Researcher: The target is the ryanodine receptor Ryr from Eubacteriales, possibly a single domain of it: MKYIPRPLDTSTVLLDEELQNSLETVSQNIHEVWSQKRIETGWRYGAVYDGDKKLHPCLAPYDSLSEEEKDLDRATVIQTVKTLLKMGYQIKKEDLK

The starting design is a 67-residue minibinder: SSSGLSEEEELSLIFKMLVLASELRHAKRDGDTKEVSETLKEIVELFKQMSEELVKVFSSITNSIMQ

Predicted structure:
């Protein structure tokens, strides 16, 4: 019998604007951490990927990335959050004292 | 139910997993098979610290990246 995937339906999960803005910050921070790890292991910016020279075109500030490139991290973050909310998790922002 | 971790520890694991997913996606797209293998090993080690529910979420994401 053929395997038939059955992912949870997250199409009805709504994220308010404040949460969406916070998830954009998460997406940016993921990029910053990825970039830091690359730089620490000798990688630097290059317009064309070159694994032998350790050049990567995405080693640049998050805001300078194309929307298509930013969407790669956004998609993972949003999918994770929507799935957790569908499973009954709650997200709340606490005041700092 | 709790996995024996505080909420802060669980959030730290979730963020680490999101970073590993980004590393995996970049490595896969770049054709860097060594980095793909190393990142998958890190993901498996992180799964050992997660609740079964979180492992299911991130296994789905990992499989989607690797297809």

Where does it sit?

Modeller: Its first helix lies against a largely helical site that includes the target's Ile30, Trp34, Asp73 and Thr76. Its third helix reaches the target's Thr80, Met87 and Tyr89. Every structure and change in binding we discuss comes from computation, not measurement.

Researcher: What does tryosine in place of Glu23, in the binder's first helix, do?

Modeller: Predicted affinity is lower. Tyrosine still rests against the target's Trp34 and Lys37, but a neutral ring cannot keep glutamate's salt bridge to Lys37. That probably explains the cost, though the hydrogen bond from the binder's Glu53 to the target's Tyr89 also disappears.

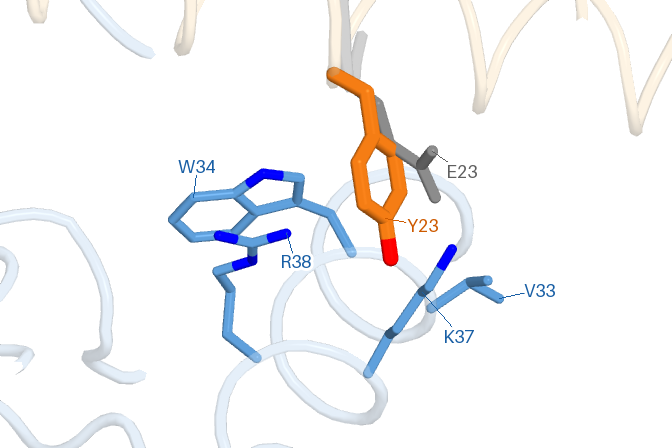
Tyrosine in place of Glu23 near the target's Trp34 and Lys37, with the old side chain gray, the new one orange and target residues blue. Only one of the repeated predictions is pictured each time, with dashes for its possible hydrogen bonds; a bond that most other predictions lack is treated as absent in the text.

Researcher: And tyrosine in place of Arg29, further along that helix?

Modeller: It is predicted to destabilize the complex. Arginine forms a salt bridge with the target's Glu69. Tyrosine instead hydrogen-bonds to Glu68 and touches Leu72, which apparently does not repay the lost charge pair.

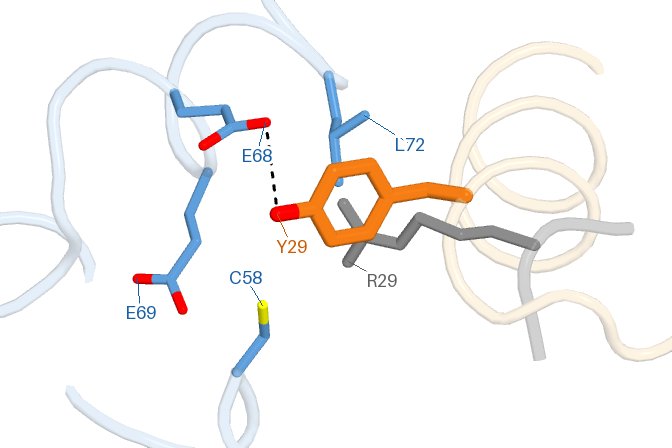
Tyrosine in place of Arg29, with the target's Glu68, Glu69 and Leu72.

Researcher: How does alanine in place of Asp30 fare?

Modeller: Predicted binding is weaker. Both side chains touch Tyr49 in a target loop, but alanine's methyl group cannot make aspartate's hydrogen bond to the target's His56. That bond seems to help secure this end of the first helix.

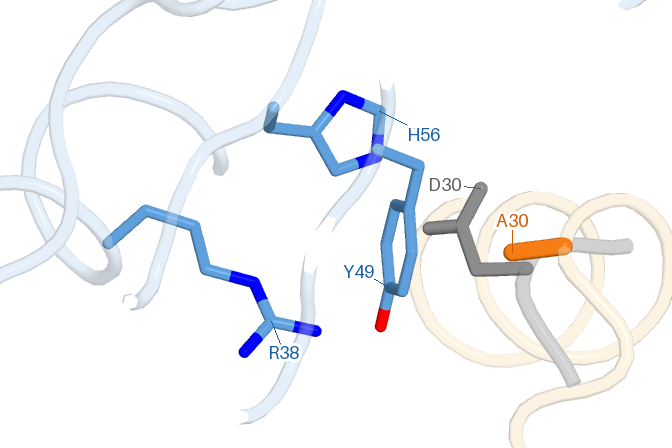
Alanine in place of Asp30, with the target's Tyr49 and His56.

Researcher: What about isoleucine in place of Asp32, in the loop that follows?

Modeller: Predicted affinity is much lower, and the complex has no reliable modelled arrangement. Aspartate only grazes the target's Tyr49, so contacts don't explain this. Perhaps the turn needs a small polar residue to keep its shape.

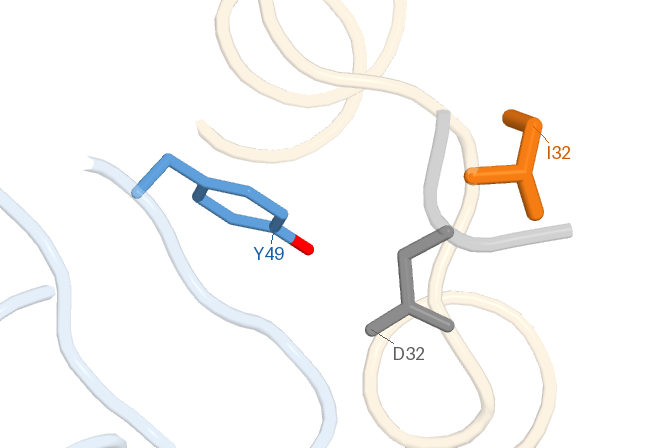
Isoleucine in place of Asp32, with the target's Tyr49.

Researcher: Suppose the candidate has proline in place of Asp30.

Modeller: That is predicted to diminish binding sharply, leaving the binder's placement uncertain. Like alanine, proline cannot supply the hydrogen bond to the target's His56. It also lacks a backbone amide hydrogen and may distort the helix, which could account for the heavier penalty.

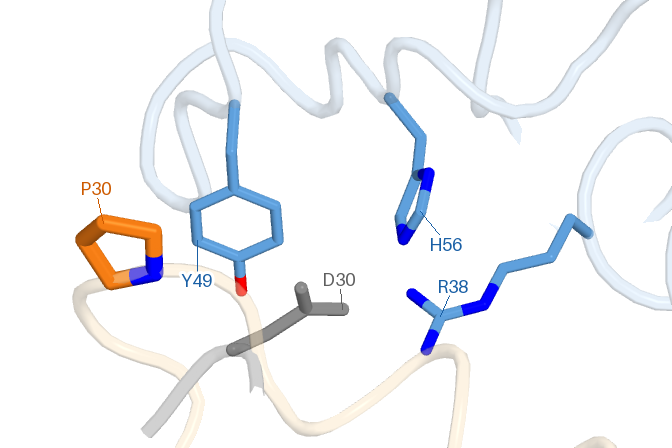
Proline in place of Asp30, laid onto the earlier design's pose, with the target's Tyr49 and His56.

Researcher: In the third helix, what comes of leucine in place of Ile61?

Modeller: Predicted affinity is about the same. The contact moves from the target's Thr80 to Thr76, a helical turn away, so either hydrophobic shape seems to fit. The starting design remains the parent sequence.

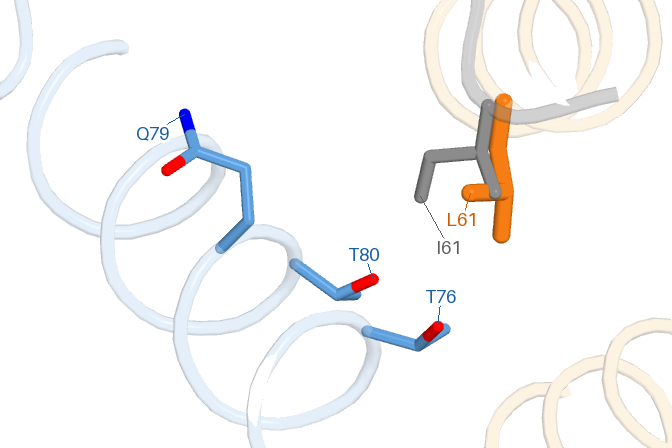
Leucine in place of Ile61, with the target's Thr76 and Thr80.

Researcher: And the reverse exchange in the first helix, isoleucine in place of Leu18?

Modeller: Predicted binding is far weaker. Leucine nestles among the target's Ile30, Thr76, Val77 and Thr80, whereas isoleucine loses Thr76 and Val77. The two are the same size, but isoleucine branches closer to the backbone and probably cannot fill this recess.

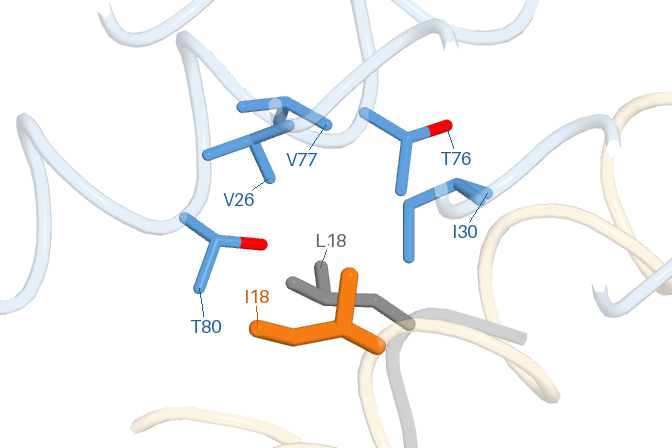
Isoleucine in place of Leu18, with the target's Ile30, Thr76, Val77 and Thr80.

Researcher: What happens with threonine in place of Ser6?

Modeller: Predicted binding is essentially unchanged. This residue lies in the loop before the first helix, and neither side chain stays in touch with the target.

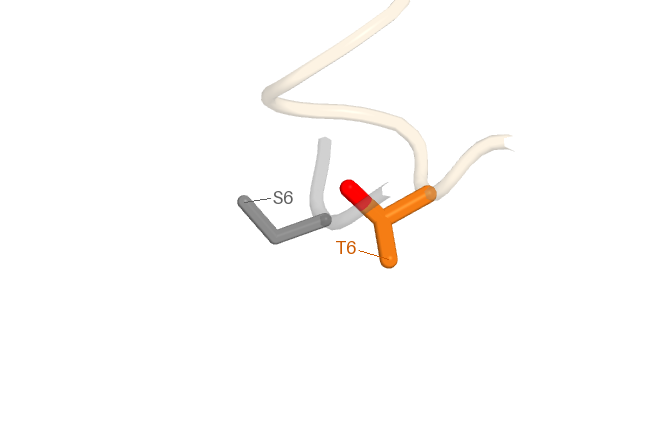
Threonine in place of Ser6, with no target residue close enough to draw.

Researcher: How about aspartate in place of Glu53, in the third helix?

Modeller: It is predicted to stabilize the complex. Glutamate touches the target's Met87 and hydrogen-bonds to Tyr89. Aspartate does the same and also lies against Tyr89. The shorter side chain may fit more snugly and have less flexibility to lose on binding. This candidate becomes the parent sequence.

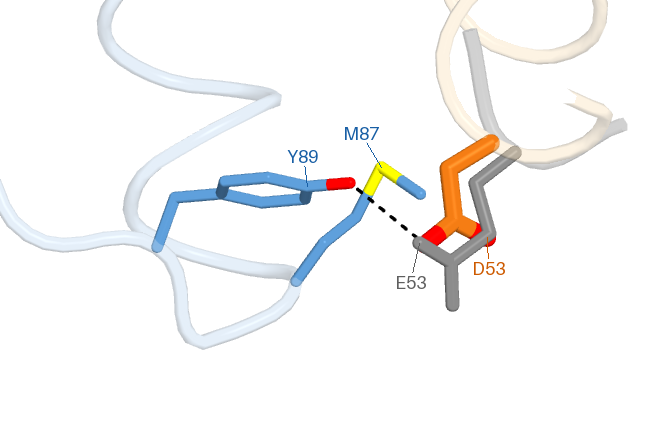
Aspartate in place of Glu53, with the target's Met87 and Tyr89.

Researcher: On that parent sequence, what does glutamine in place of Ser64 do?

Modeller: Predicted affinity hardly moves. Serine, late in the third helix, has no lasting contact, and the longer glutamine merely brushes the target's Pro7. Ser64 stays.

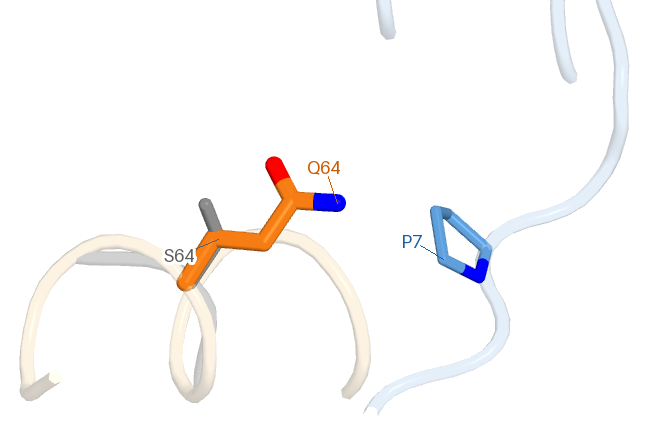
Glutamine in place of Ser64, with the target's Pro7.

Researcher: And tyrosine in place of Phe15, in the first helix?

Modeller: It is predicted to destabilize the complex severely. Phenylalanine lies against the target's Asn29, Ile30 and Val33. Tyrosine hydrogen-bonds to Asn29 but loses that packing. The added hydroxyl may pull the ring off a mostly nonpolar patch, making the new bond a poor trade.

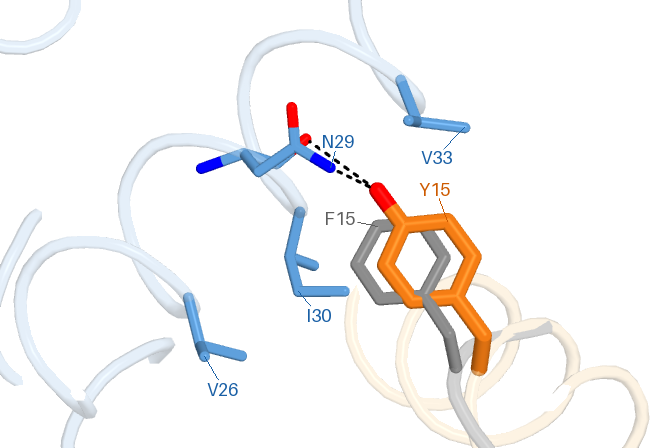
Tyrosine in place of Phe15, with the target's Asn29, Ile30 and Val33.

Researcher: One turn along, what about alanine in place of Val19?

Modeller: Predicted affinity is far lower, and no dependable binding position emerges. Valine covers the target's Ile30 and Val33, the same patch that the binder's Phe15 uses. Trimming it to a methyl group probably leaves a gap in the hydrophobic center of the interface.

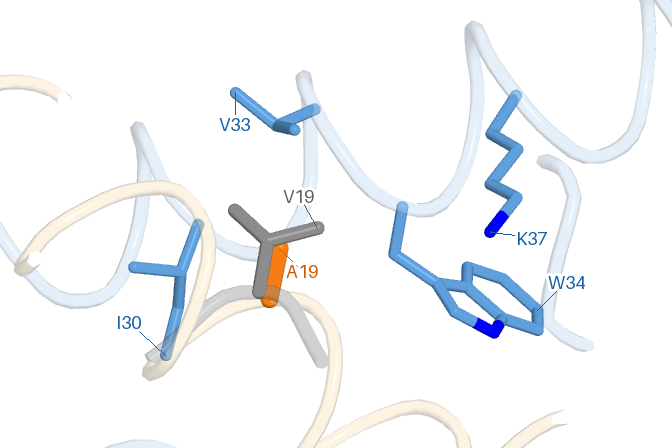
Alanine in place of Val19, with the target's Ile30 and Val33.

Researcher: What is the result of phenylalanine in place of His26, in the same helix?

Modeller: Predicted binding is much weaker. Histidine sits against the target's Trp34 and Cys58, and phenylalanine keeps these while also reaching His56 and Leu72. The contacts therefore don't explain the loss. With the target's Arg38, Glu69 and Asp73 nearby, a smaller, polar ring may suit the surroundings better.

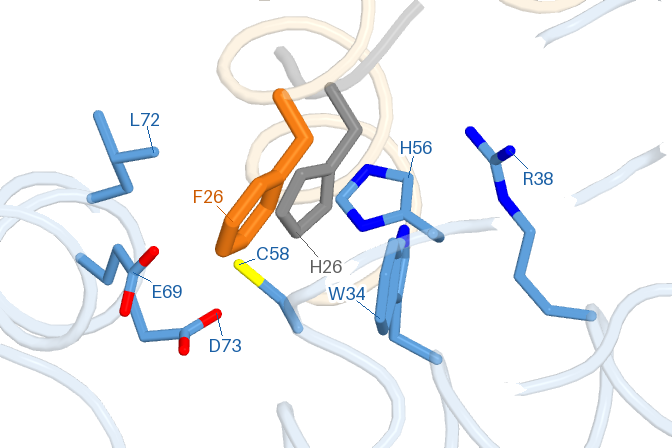
Phenylalanine in place of His26, with the target's Trp34, His56, Cys58 and Leu72.

Researcher: And proline in place of Leu18?

Modeller: This is predicted to diminish binding greatly, and the binder can no longer be placed with confidence. Leucine's packing against the target's Ile30, Thr76 and Val77 is presumably lost, and proline may kink the helix too. Together with the isoleucine candidate, this suggests the position needs leucine's reach and shape.

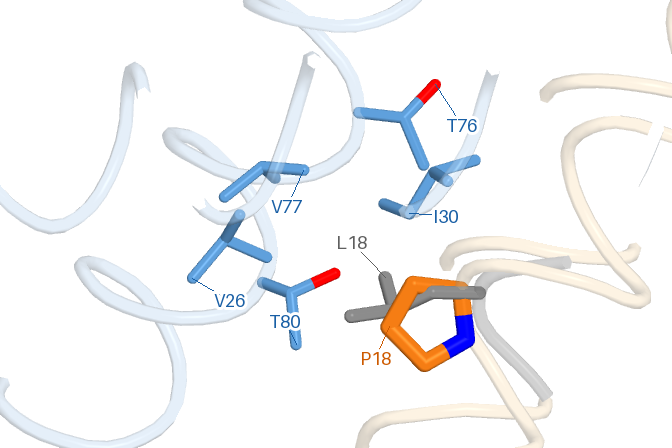
Proline in place of Leu18, with the target's Ile30, Thr76 and Val77.

Researcher: What does lysine in place of Ser22, also in the first helix, do?

Modeller: It is predicted to boost binding greatly. Serine offers just a hydrogen bond to the target's Asp73. Lysine makes a salt bridge there, hydrogen-bonds to His31 and lays its hydrocarbon stem along Ile30 and Trp34. It seems to fill space that serine leaves empty while bringing a positive charge to an acidic partner. The binder's Val19 also gains contact with the target's Trp34, and its His26 with the target's His56. The parent sequence now carries both Lys22 and Asp53.

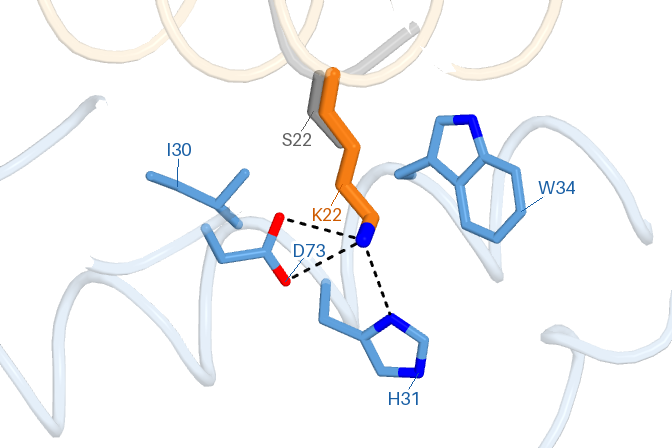
Lysine in place of Ser22, with the target's Ile30, His31, Trp34 and Asp73.

Researcher: In the second helix, how does alanine in place of Lys34 fare?

Modeller: Predicted affinity stays much as it is. Neither residue engages the target steadily, so removing this charge seems to matter little.

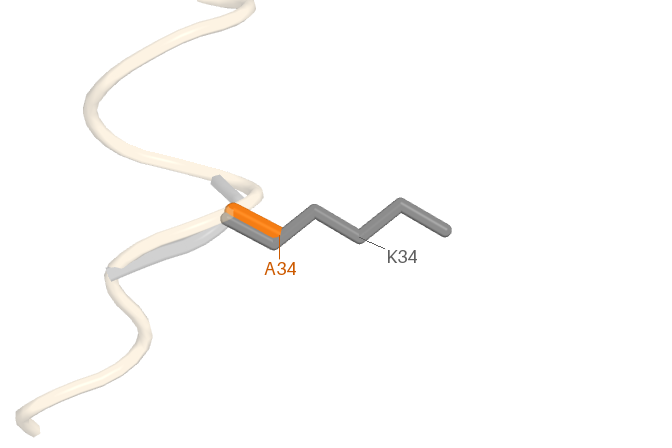
Alanine in place of Lys34, with no target residue within drawing range.

Researcher: And asparagine in place of Ser2?

Modeller: There is no appreciable change in predicted binding. It swaps one small polar residue for another in the binder's N-terminal tail, where neither holds on to the target.

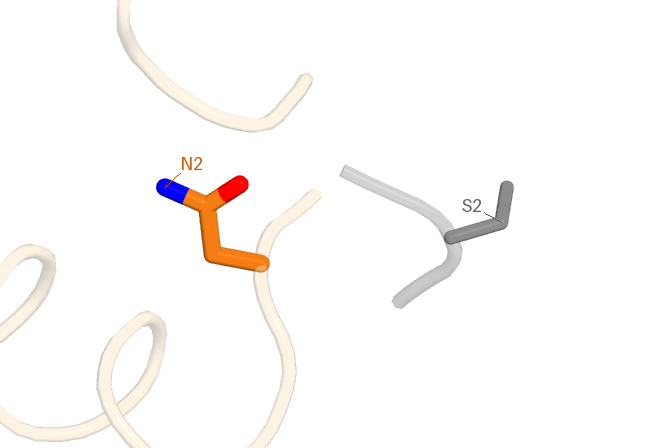
Asparagine in place of Ser2, with the old binder laid onto the new pose and no target residue near enough to draw.

Researcher: What about isoleucine in place of Val57, in the third helix?

Modeller: Predicted binding is comparable. Valine touches the target's Thr80 and Thr83, while isoleucine keeps Thr83 and trades Thr80 for Leu84 and Met87. The extra carbon seems to shift the packing without improving it, and Val57 stays.

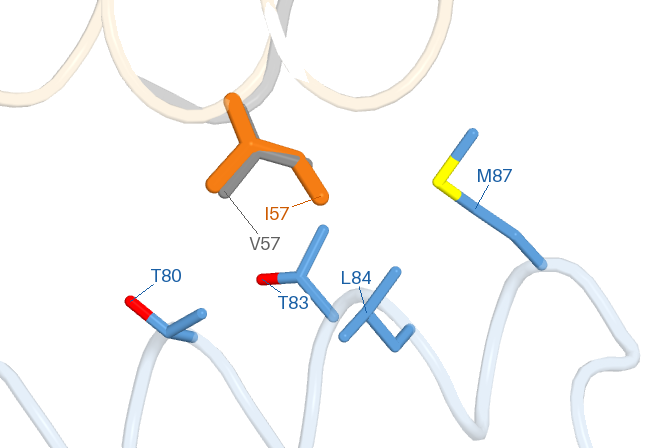
Isoleucine in place of Val57, with the target's Thr80, Thr83, Leu84 and Met87.

Researcher: With Lys22 present, what does glutamine in place of Ser64 do?

Modeller: Predicted affinity is again about level. This time glutamine hydrogen-bonds to the target's Gln79, where serine has no steady partner. A bond at the rim probably gains little because water competes for both groups. The substitution is not kept.

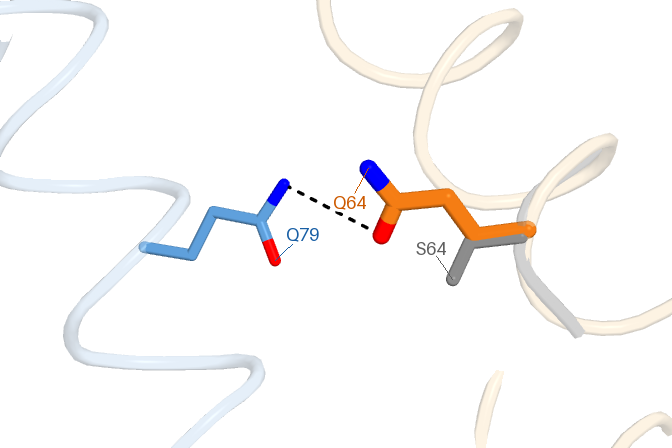
Glutamine in place of Ser64, with the target's Gln79.

Researcher: Which design comes out best overall?

Modeller: The one with aspartate in place of Glu53 and lysine in place of Ser22. Its predicted binding is far stronger than the starting design's, and its interface is modelled with confidence.

Its sequence is: SSSGLSEEEELSLIFKMLVLAKELRHAKRDGDTKEVSETLKEIVELFKQMSEDLVKVFSSITNSIMQ

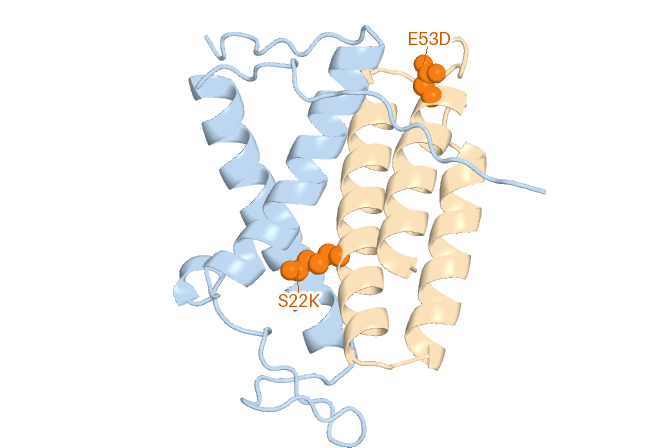
The final complex, with the target pale blue, the binder pale orange and the side chains that differ from the start as orange spheres.

Researcher: So what does this target want from a binder?

Modeller: The predictions favor a closely fitted hydrophobic center on the first helix, with Phe15, Leu18 and Val19 covering the target's Ile30, Val33, Thr76 and Val77. Beside it they favor a long, positive side chain at position 22 that runs past the target's Trp34 to Asp73, and histidine over phenylalanine at 26.

Charged residues complete that face. The binder's Glu23 pairs with the target's Lys37 at the start and Arg38 in the final design, Arg29 pairs with the target's Glu69, and Asp30 hydrogen-bonds to the target's His56. On the third helix, a short acidic side chain at 53 suits the target's Tyr89, while 57 and 61 tolerate similar hydrophobic residues.

The predictions argue against proline in the first helix, isoleucine at 18 or 32, a hydroxyl on Phe15 and a smaller side chain at 19. They also argue against trading a salt bridge for an aromatic ring, or expecting an extra contact to compensate for a poorer fit.